# Nanobody substitutions against UPF0251 protein H5P30_00490

Target, the bacterial UPF0251 protein H5P30_00490: MRPSKCRFVEFHPEVRLFKPQGIPAAGLSTIELQADELEALRLVDHEGLHHSQAGQRMGVSRATLGRILERARAKVADALLHGHALAIQRK

Starting nanobody, numbered sequentially along the chain: QVQLQESGGGLVEAGGSLRLSCLGSGLTPNFKIDGWFRQAPGKEREFVASIIRNGRSTNYADSVKGRFTISRDNAKNTVYLQMSSLKPEDTAVYYCAGSEGVYNRVWGQGTQVTVSS

Structure prediction before any mutation:
């Protein structure tokens, strides 16, 4: 697999793990949310930027931003629906 | 009732390969086979690999990255673990796991993988 292009990420979260209450982390499957995926969610879904604007902020094309966002949303939905630990990638 | 059945384990020489399968039966629309764990003798069960429902995103424990590949075939209700470059340290019982919602978790019975030096 080819390495992904360098992507500009402004946000650095304090919390690195989200998990269901009452289930020990050792028994949970983990889904890893990449730093660029969290940034895409922040820019589009939290800040409300259009895909082209968010792409410019991250140094990627609109199409690439769209693919990052699609993957990010799928990961979050899967974790919420099935009780996975959602681990945020360290930079 | 949802049941998960692992297969494909066995004895293999170091450097070899095995492919594990986890077949689900009795699945509901909200059930998902999540991935794989393993447990070596005298150790706690540990996460190995996970895959989201649509199959496009995966995650791996650091100890297996680059050597193991998880995949799924939703039409066959099956999740696979392709294991390559096997090491004696990979010797363990491998379990697949799934979930229906957050708190309804299902485990397979496990399949033994033994890697000889």
């Amino acid at each position: 697999m080819r390495p992904s292009k360098c992507r500009f990420v402004e946000f650095h979260p304090e919390v690195r793990l989200f998990k269901p209450q009452g289930i020990p982390a050792a028994g949970l499957s983990t889904i890893e949310l990449q730093a660029d995926e969290l940034e895409a969610l922040r820019l589009v879904d939290h800040e409300g930027l259009h895909h082209s604007q968010a792409g410019q902020r991250m140094g990627v094309s609109r199409a690439t931003l769209g693919r990052i966002l699609e993957r990010a949303r799928a990961k979050v939905a899967d974790a919420l629906l099935h009780g996975h630990a959602l681990a945020i990638q360290r930079k | 009732q949802v049941q998960l059945q692992e297969s494909g384990g066995g004895l293999v020489e170091a450097g070899g390969s095995l492919r594990l399968s986890c077949l689900g039966s009795g699945l509901t629309p909200n059930f998902k086979i999540d991935g794989w764990f393993r447990q070596a003798p005298g150790k706690e069960r540990e996460f190995v690999a996970s895959i989201i429902r649509n199959g496009r995103s995966t995650n791996y424990a650091d100890s297996v990255k680059g050597r193991f590949t998880i995949s799924r075939d939703n039409a066959k209700n099956t999740v696979y673990l392709q294991m390559s470059s096997l090491k004696p340290e990979d010797t363990a019982v491998y379990y697949c796991a799934g979930s229906e919602g957050v708190y309804n978790r299902v485990w397979g019975q496990g399949t033994q993988v033994t890697v000889s030096s």

All structures and binding effects described here were computed, not measured.

## p.Val102Trp

Val102, in the nanobody's CDR3, rested against target loop residues Pro20 and Gly83. The predicted effect of tryptophan on binding was strongly unfavorable. No reliable pose emerged to explain why, and the starting design remained the incumbent.

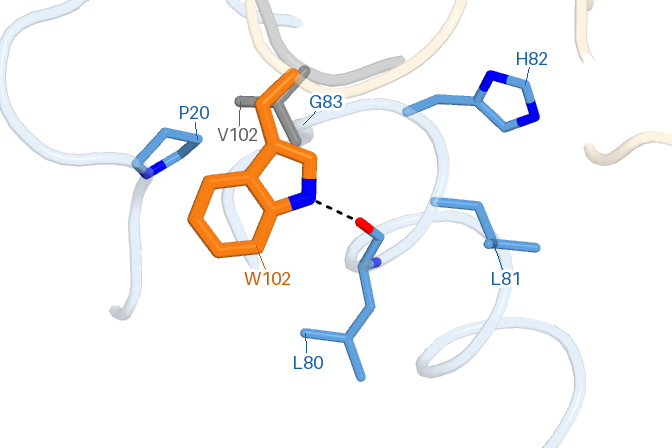
The p.Val102Trp substitution near target Pro20 and Gly83, with the old side chain gray, the new one orange and target residues blue. Only one of the repeated predictions is pictured each time, with dashes for its possible hydrogen bonds; the discussion ignores those that don't recur across predictions.

## p.Asn30Thr

Asn30, in CDR1, only grazed target His82. Introduced into the incumbent, threonine produced no appreciable change in predicted binding and was not kept. It made the same glancing contact, suggesting a peripheral position.

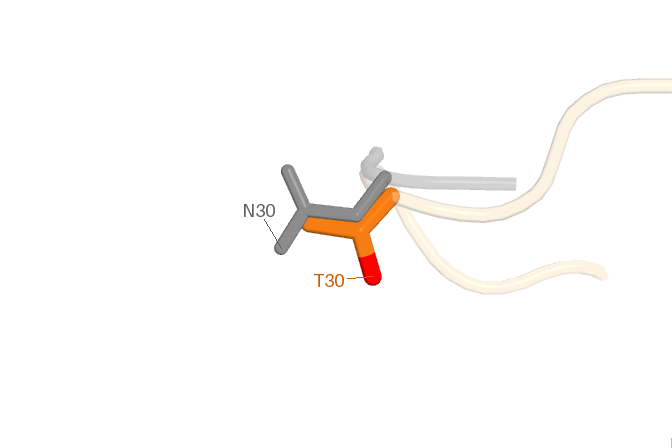
The p.Asn30Thr substitution, with no target residue near enough to draw.

## p.Lys32Asn/p.Asn59Ser

Lys32, in CDR1, lay against target Asp78, His82 and His84, forming a salt bridge to the first and a hydrogen bond to the last. Asn59, in CDR2, hydrogen-bonded to the backbone of target Thr30. The pair helped computed binding and became the incumbent.

Asn32 touched only His82, while Ser59 settled against the target strand at Ile31 and Glu32, bonding to the latter's backbone. Nanobody Lys65 gained a salt bridge to Glu32 and Asp34 a hydrogen bond to target Ser29, although Ser99 lost one to His82. A closer fit along the strand may have outweighed the losses, but neither substitution was tested alone.

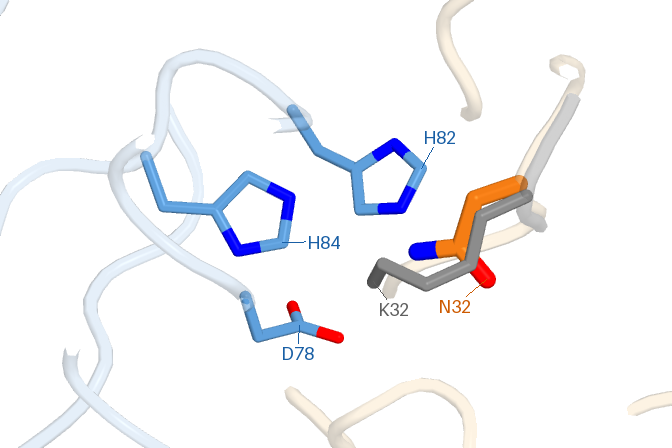
The p.Lys32Asn substitution beside target Asp78, His82 and His84.

## p.Asn32Leu/p.Tyr103Leu

Asn32 leaned on target His82, while Tyr103, in CDR3, touched target Ile23 and hydrogen-bonded to the Gln21 backbone. The modelled effect on binding was unfavorable. The leucines kept the packing contacts, but the Gln21 bond disappeared, as leucine has no hydroxyl. New hydrogen bonds from nanobody Asp34 and Ser99 apparently did not compensate.

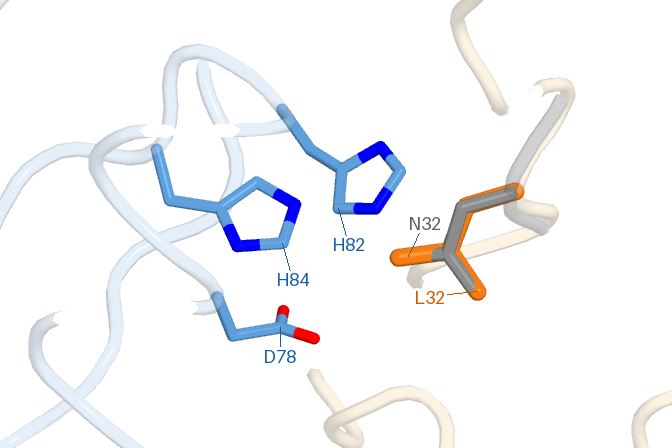
The p.Asn32Leu substitution with target Asp78, His82 and His84.

## p.Asn32Phe/p.Tyr103Leu

The same residues, Asn32 against target His82 and Tyr103 against Gln21 and Ile23, were replaced again. This combination produced a predicted loss in binding. Phe32 found no stable contact, Leu103 scarcely reached Ile23, and nanobody Val102 shifted from target Pro20 to Ile23. Both variants lacked the tyrosine, making its removal a plausible, though unisolated, cause.

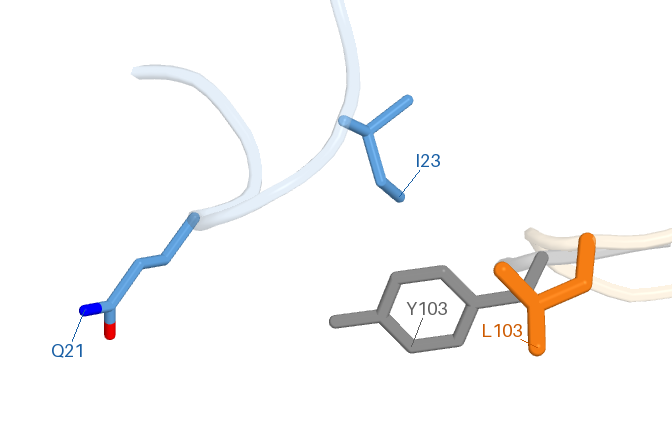
The p.Tyr103Leu substitution near target Gln21 and Ile23.

## p.Val102Trp with Asn32 and Ser59

Val102 still sat against target Pro20 and Gly83. Evaluated in this background, tryptophan hurt predicted binding. It retained both contacts, reached target Leu80 and hydrogen-bonded to that residue's backbone, so the contacts do not explain the loss.

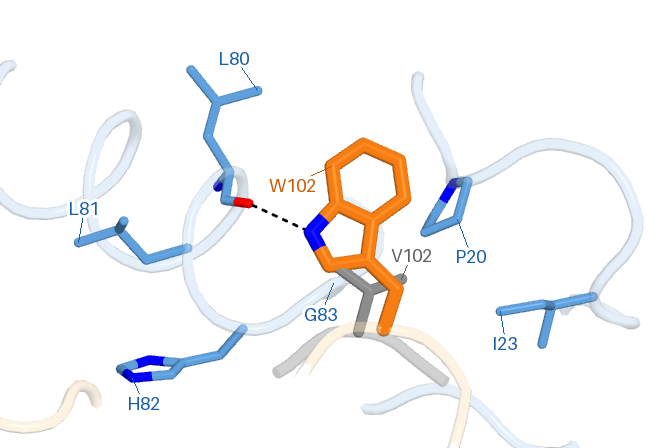
The p.Val102Trp substitution among target Pro20, Leu80 and Gly83.

## p.Ile52Leu

Ile52, in CDR2, nestled between target strand residue Ile31 and helix residues Ala74 and Asp78. The predicted effect of leucine was essentially null, and isoleucine stayed. Leucine kept all three contacts and added Lys75, suggesting that a similarly sized hydrophobic side chain served equally well.

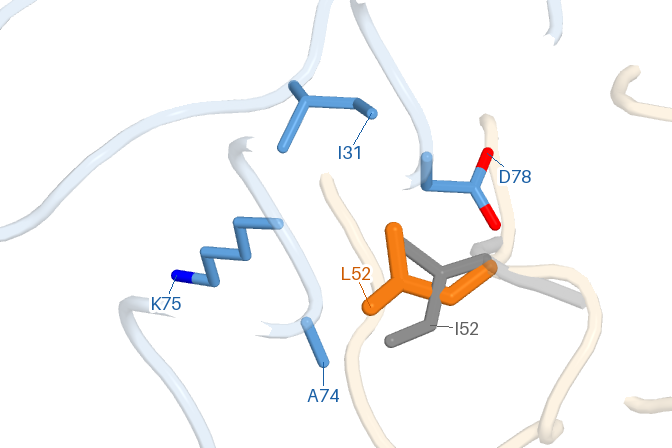
The p.Ile52Leu substitution amid target Ile31, Ala74, Lys75 and Asp78.

## p.Ser59Asp/p.Val102Ser

Ser59 lay along target Ile31 and Glu32, and Val102 against Pro20 and Gly83. Together, the substitutions produced a large loss in computed binding. Without a credible pose, I can only infer that aspartate was repelled by Glu32, that serine offered Pro20 too little nonpolar surface, or both.

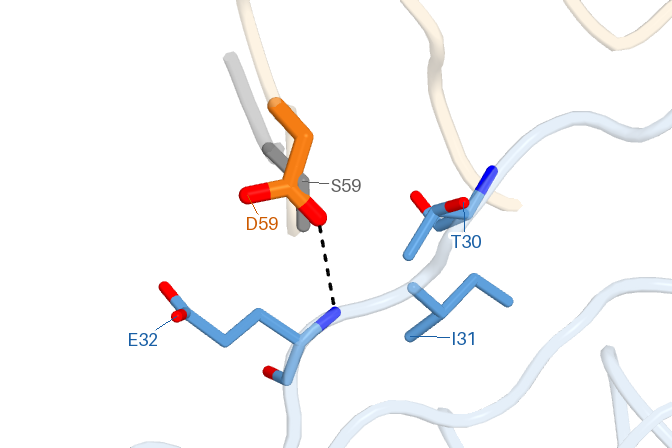
The p.Ser59Asp substitution beside target Thr30, Ile31 and Glu32.

## p.Asp34Phe/p.Tyr103Lys

Asp34, in CDR1, hydrogen-bonded to target Ser29 and touched His84, while Tyr103 engaged Gln21 and Ile23. This variant hurt predicted binding severely and yielded no dependable pose. Phenylalanine could not supply the Ser29 bond, and lysine put a charge where a ring had met Ile23; either may have mattered.

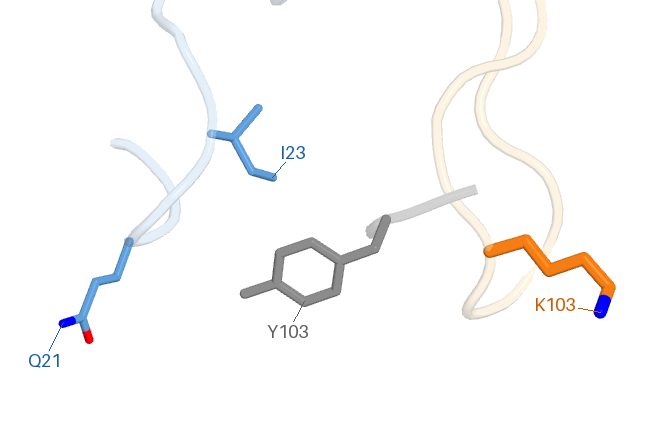
The p.Tyr103Lys substitution, overlaid on the incumbent's pose, with target Gln21 and Ile23.

## p.Ser59Asn/p.Val102Arg

Ser59 bonded to the backbone of target Glu32, and Val102 contacted Pro20 and Gly83. The computed effect on binding was strongly unfavorable, and the complex could not be placed with confidence. Asn59 had been compatible with the starting pose, so I suspect the charged arginine beside nonpolar Pro20, though it was not isolated.

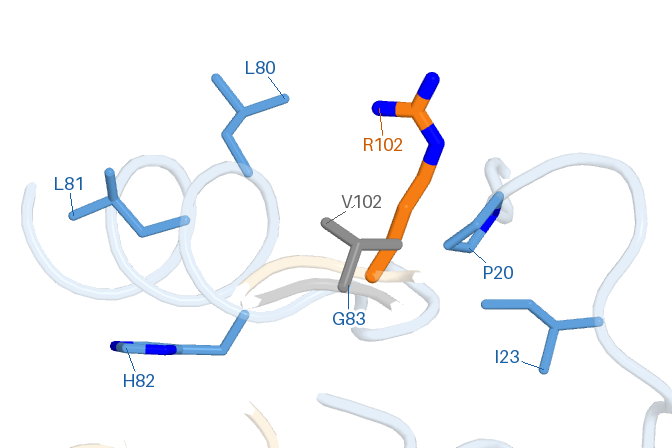
The p.Val102Arg substitution near target Pro20, Leu80 and Gly83.

## p.Ser99Lys

Ser99, in CDR3, by now only brushed target His82. Lysine produced a predicted gain in binding, and this variant became the incumbent. Lys99 hydrogen-bonded to the backbones of His82 and Gly83, although nanobody Val102 lost contact with Pro20. Its long side chain probably reached carbonyls exposed at the end of the target helix, a favorable setting for positive charge.

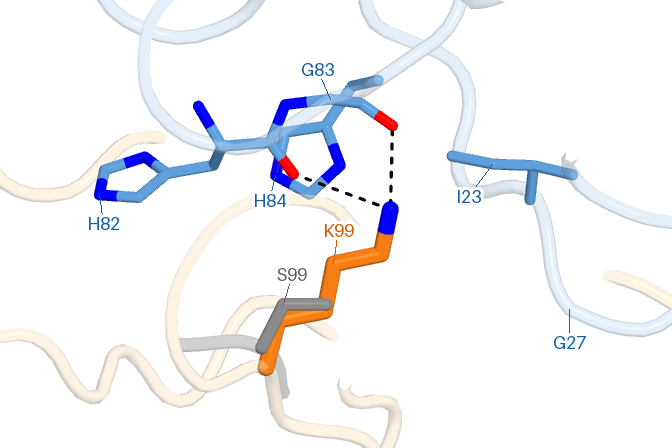
The p.Ser99Lys substitution with target His82, Gly83 and His84.

## p.Asn32Gly/p.Val102Trp

Asn32 touched target His82, and Val102 now touched only Gly83. The pair helped modelled binding and was carried forward. Gly32 made no lasting contact, but Trp102 spanned Pro20, His82 and Gly83 and bonded to the Leu80 backbone. Nanobody Arg53 also gained packing and a hydrogen bond with His82.

Tryptophan had twice been unfavorable alone, so context apparently mattered. Glycine may have freed room around His82, or Lys99 may have repositioned CDR3; these variants did not separate the possibilities.

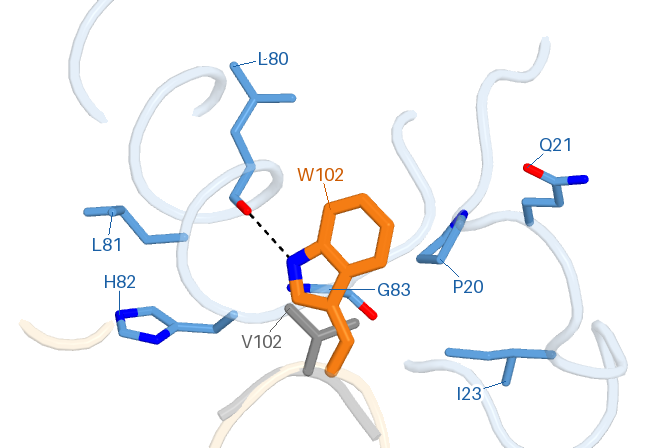
The p.Val102Trp substitution among target Pro20, Leu80, His82 and Gly83.

## p.Arg53Ala/p.Ser59Asp

Arg53, in CDR2, held target His82 with its side chain and bonded to Asp78 through its backbone, while Ser59 lay against Ile31 and Glu32. The predicted effect on binding was strongly unfavorable. Ala53 kept only the backbone bond, and nanobody Trp102 also lost His82. Asp59 placed a negative charge beside target Glu32, whose salt bridge with nanobody Lys65 disappeared, consistent with repulsion.

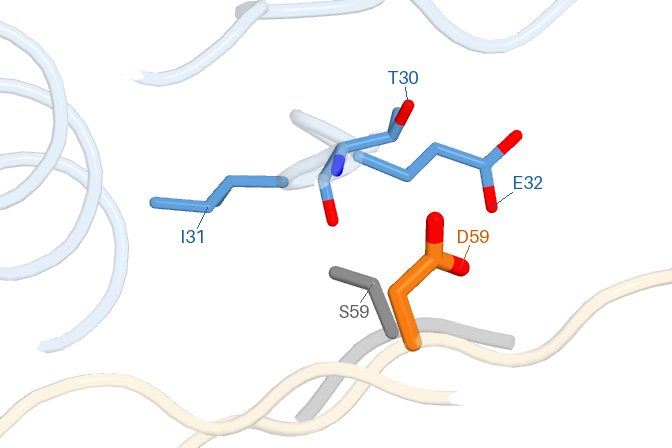
The p.Ser59Asp substitution next to target Thr30, Ile31 and Glu32.

## p.Ile52Leu/p.Ser59Arg

Ile52 contacted target Ile31, Ala74 and Asp78, and Ser59 the adjoining strand at Ile31 and Glu32. Introduced together, the substitutions produced a large predicted loss in binding, with no trustworthy pose. Leu52 had been neutral in an earlier background, which points toward arginine. Although opposite in charge to Glu32, it was probably too bulky.

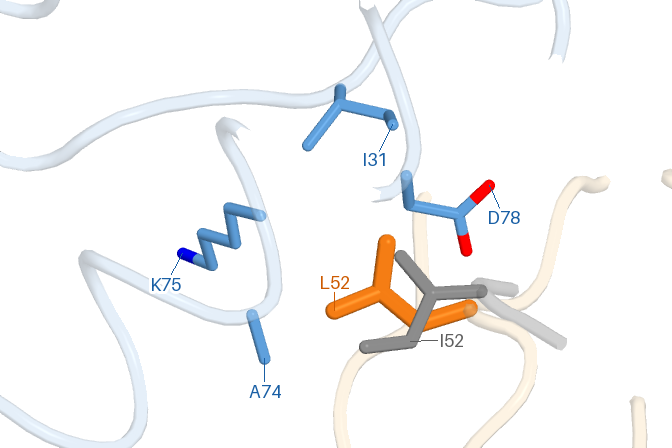
The p.Ile52Leu substitution with target Ile31, Ala74, Lys75 and Asp78.

## p.Ile52Ser

Ile52 bridged target Ile31, Ala74 and Asp78. Evaluated alone, serine hurt computed binding severely. It barely reached Asp78, while nanobody Arg53 lost its backbone bond to that residue and Ser57 lost contact with target Lys75. Hydrophobic bulk here seemed to seat the whole CDR2 loop.

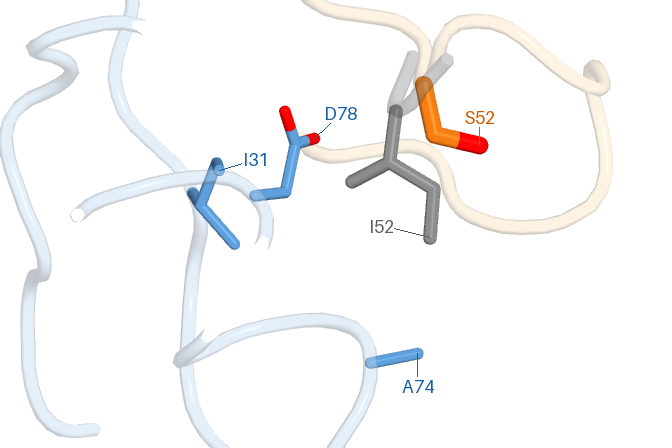
The p.Ile52Ser substitution facing target Ile31, Ala74 and Asp78.

## p.Arg53Ala

Arg53 engaged target His82 and Asp78. On its own, alanine had an unfavorable predicted effect on binding. The backbone bond to Asp78 survived, but Ala53 and Trp102 both lacked His82 contacts, and framework Phe37 lost target Leu28. Nanobody Asn30 and Phe31 picked up His82, apparently without compensating. The loss was milder than with p.Arg53Ala/p.Ser59Asp, implying that Asp59 had carried its own cost.

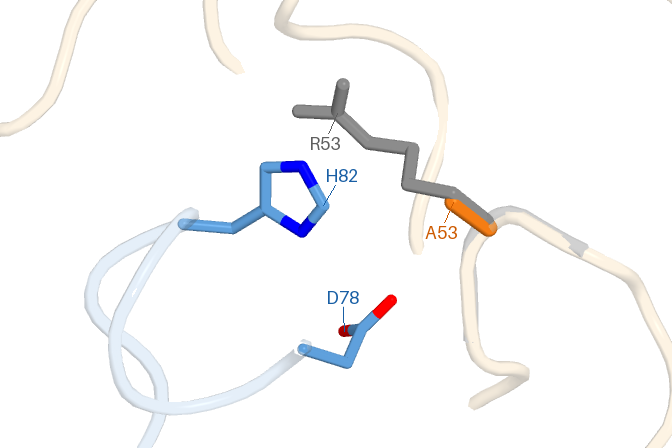
The p.Arg53Ala substitution near target Asp78 and His82.

## p.Lys99His/p.Trp102Met

Lys99 touched target Gly83 and bonded to its backbone, while Trp102 covered Pro20, His82 and Gly83 and bonded to Leu80. The pair produced a large loss in modelled binding and gave no convincing pose. Histidine lacks lysine's reach and dependable charge, and methionine lacks the indole hydrogen-bond donor, so either could have contributed.

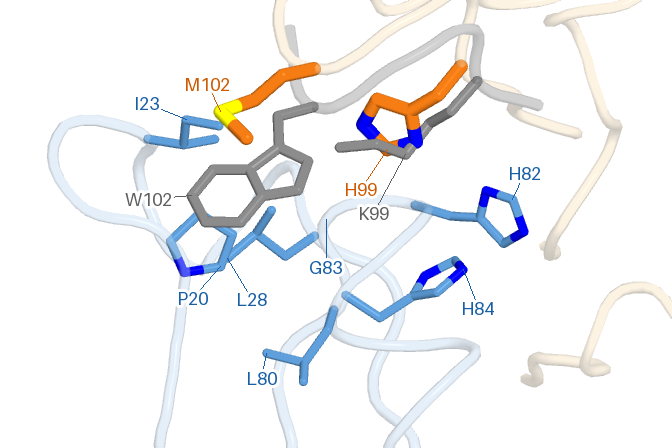
The p.Lys99His/p.Trp102Met substitutions with target Pro20, Leu80, His82 and Gly83.

## The design carrying p.Lys32Gly/p.Asn59Ser/p.Ser99Lys/p.Val102Trp

This was the best design overall, predicted to bind far better than the starting nanobody, with moderate confidence in its interface.

Final sequence: QVQLQESGGGLVEAGGSLRLSCLGSGLTPNFGIDGWFRQAPGKEREFVASIIRNGRSTSYADSVKGRFTISRDNAKNTVYLQMSSLKPEDTAVYYCAGKEGWYNRVWGQGTQVTVSS

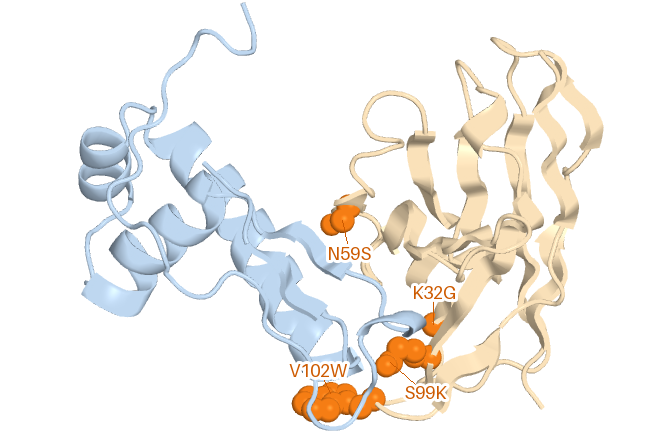
The final complex, with the target pale blue, the nanobody pale orange and side chains differing from the start as orange spheres.

## What this target wants from a binder

Between target Ile31 and the helix at Ala74 and Asp78, the predictions favored a hydrophobic isoleucine or leucine at nanobody position 52. Along the target strand, they favored a small, neutral serine at 59, with Lys65 pairing with target Glu32. Around target His82 and Gly83, they favored long hydrogen-bond donors, Arg53 and Lys99. Trp102 added broad packing and a backbone bond, but was favored only alongside Gly32 and Lys99.

Nanobody Asp34 near target Ser29 and Tyr103 against Ile23 seemed worth retaining, though neither was changed alone. Nanobody Phe37, Phe47, Ser50 and Arg105 also engaged target Gly27 to Thr30 but were never varied.

The predictions argued against shrinking positions 52 or 53, against negative charge at 59 and, less certainly, against bulk at 59 or serine or arginine at 102. Extra contacts alone did not guarantee better predicted binding, and the value of a large side chain depended on its neighbors.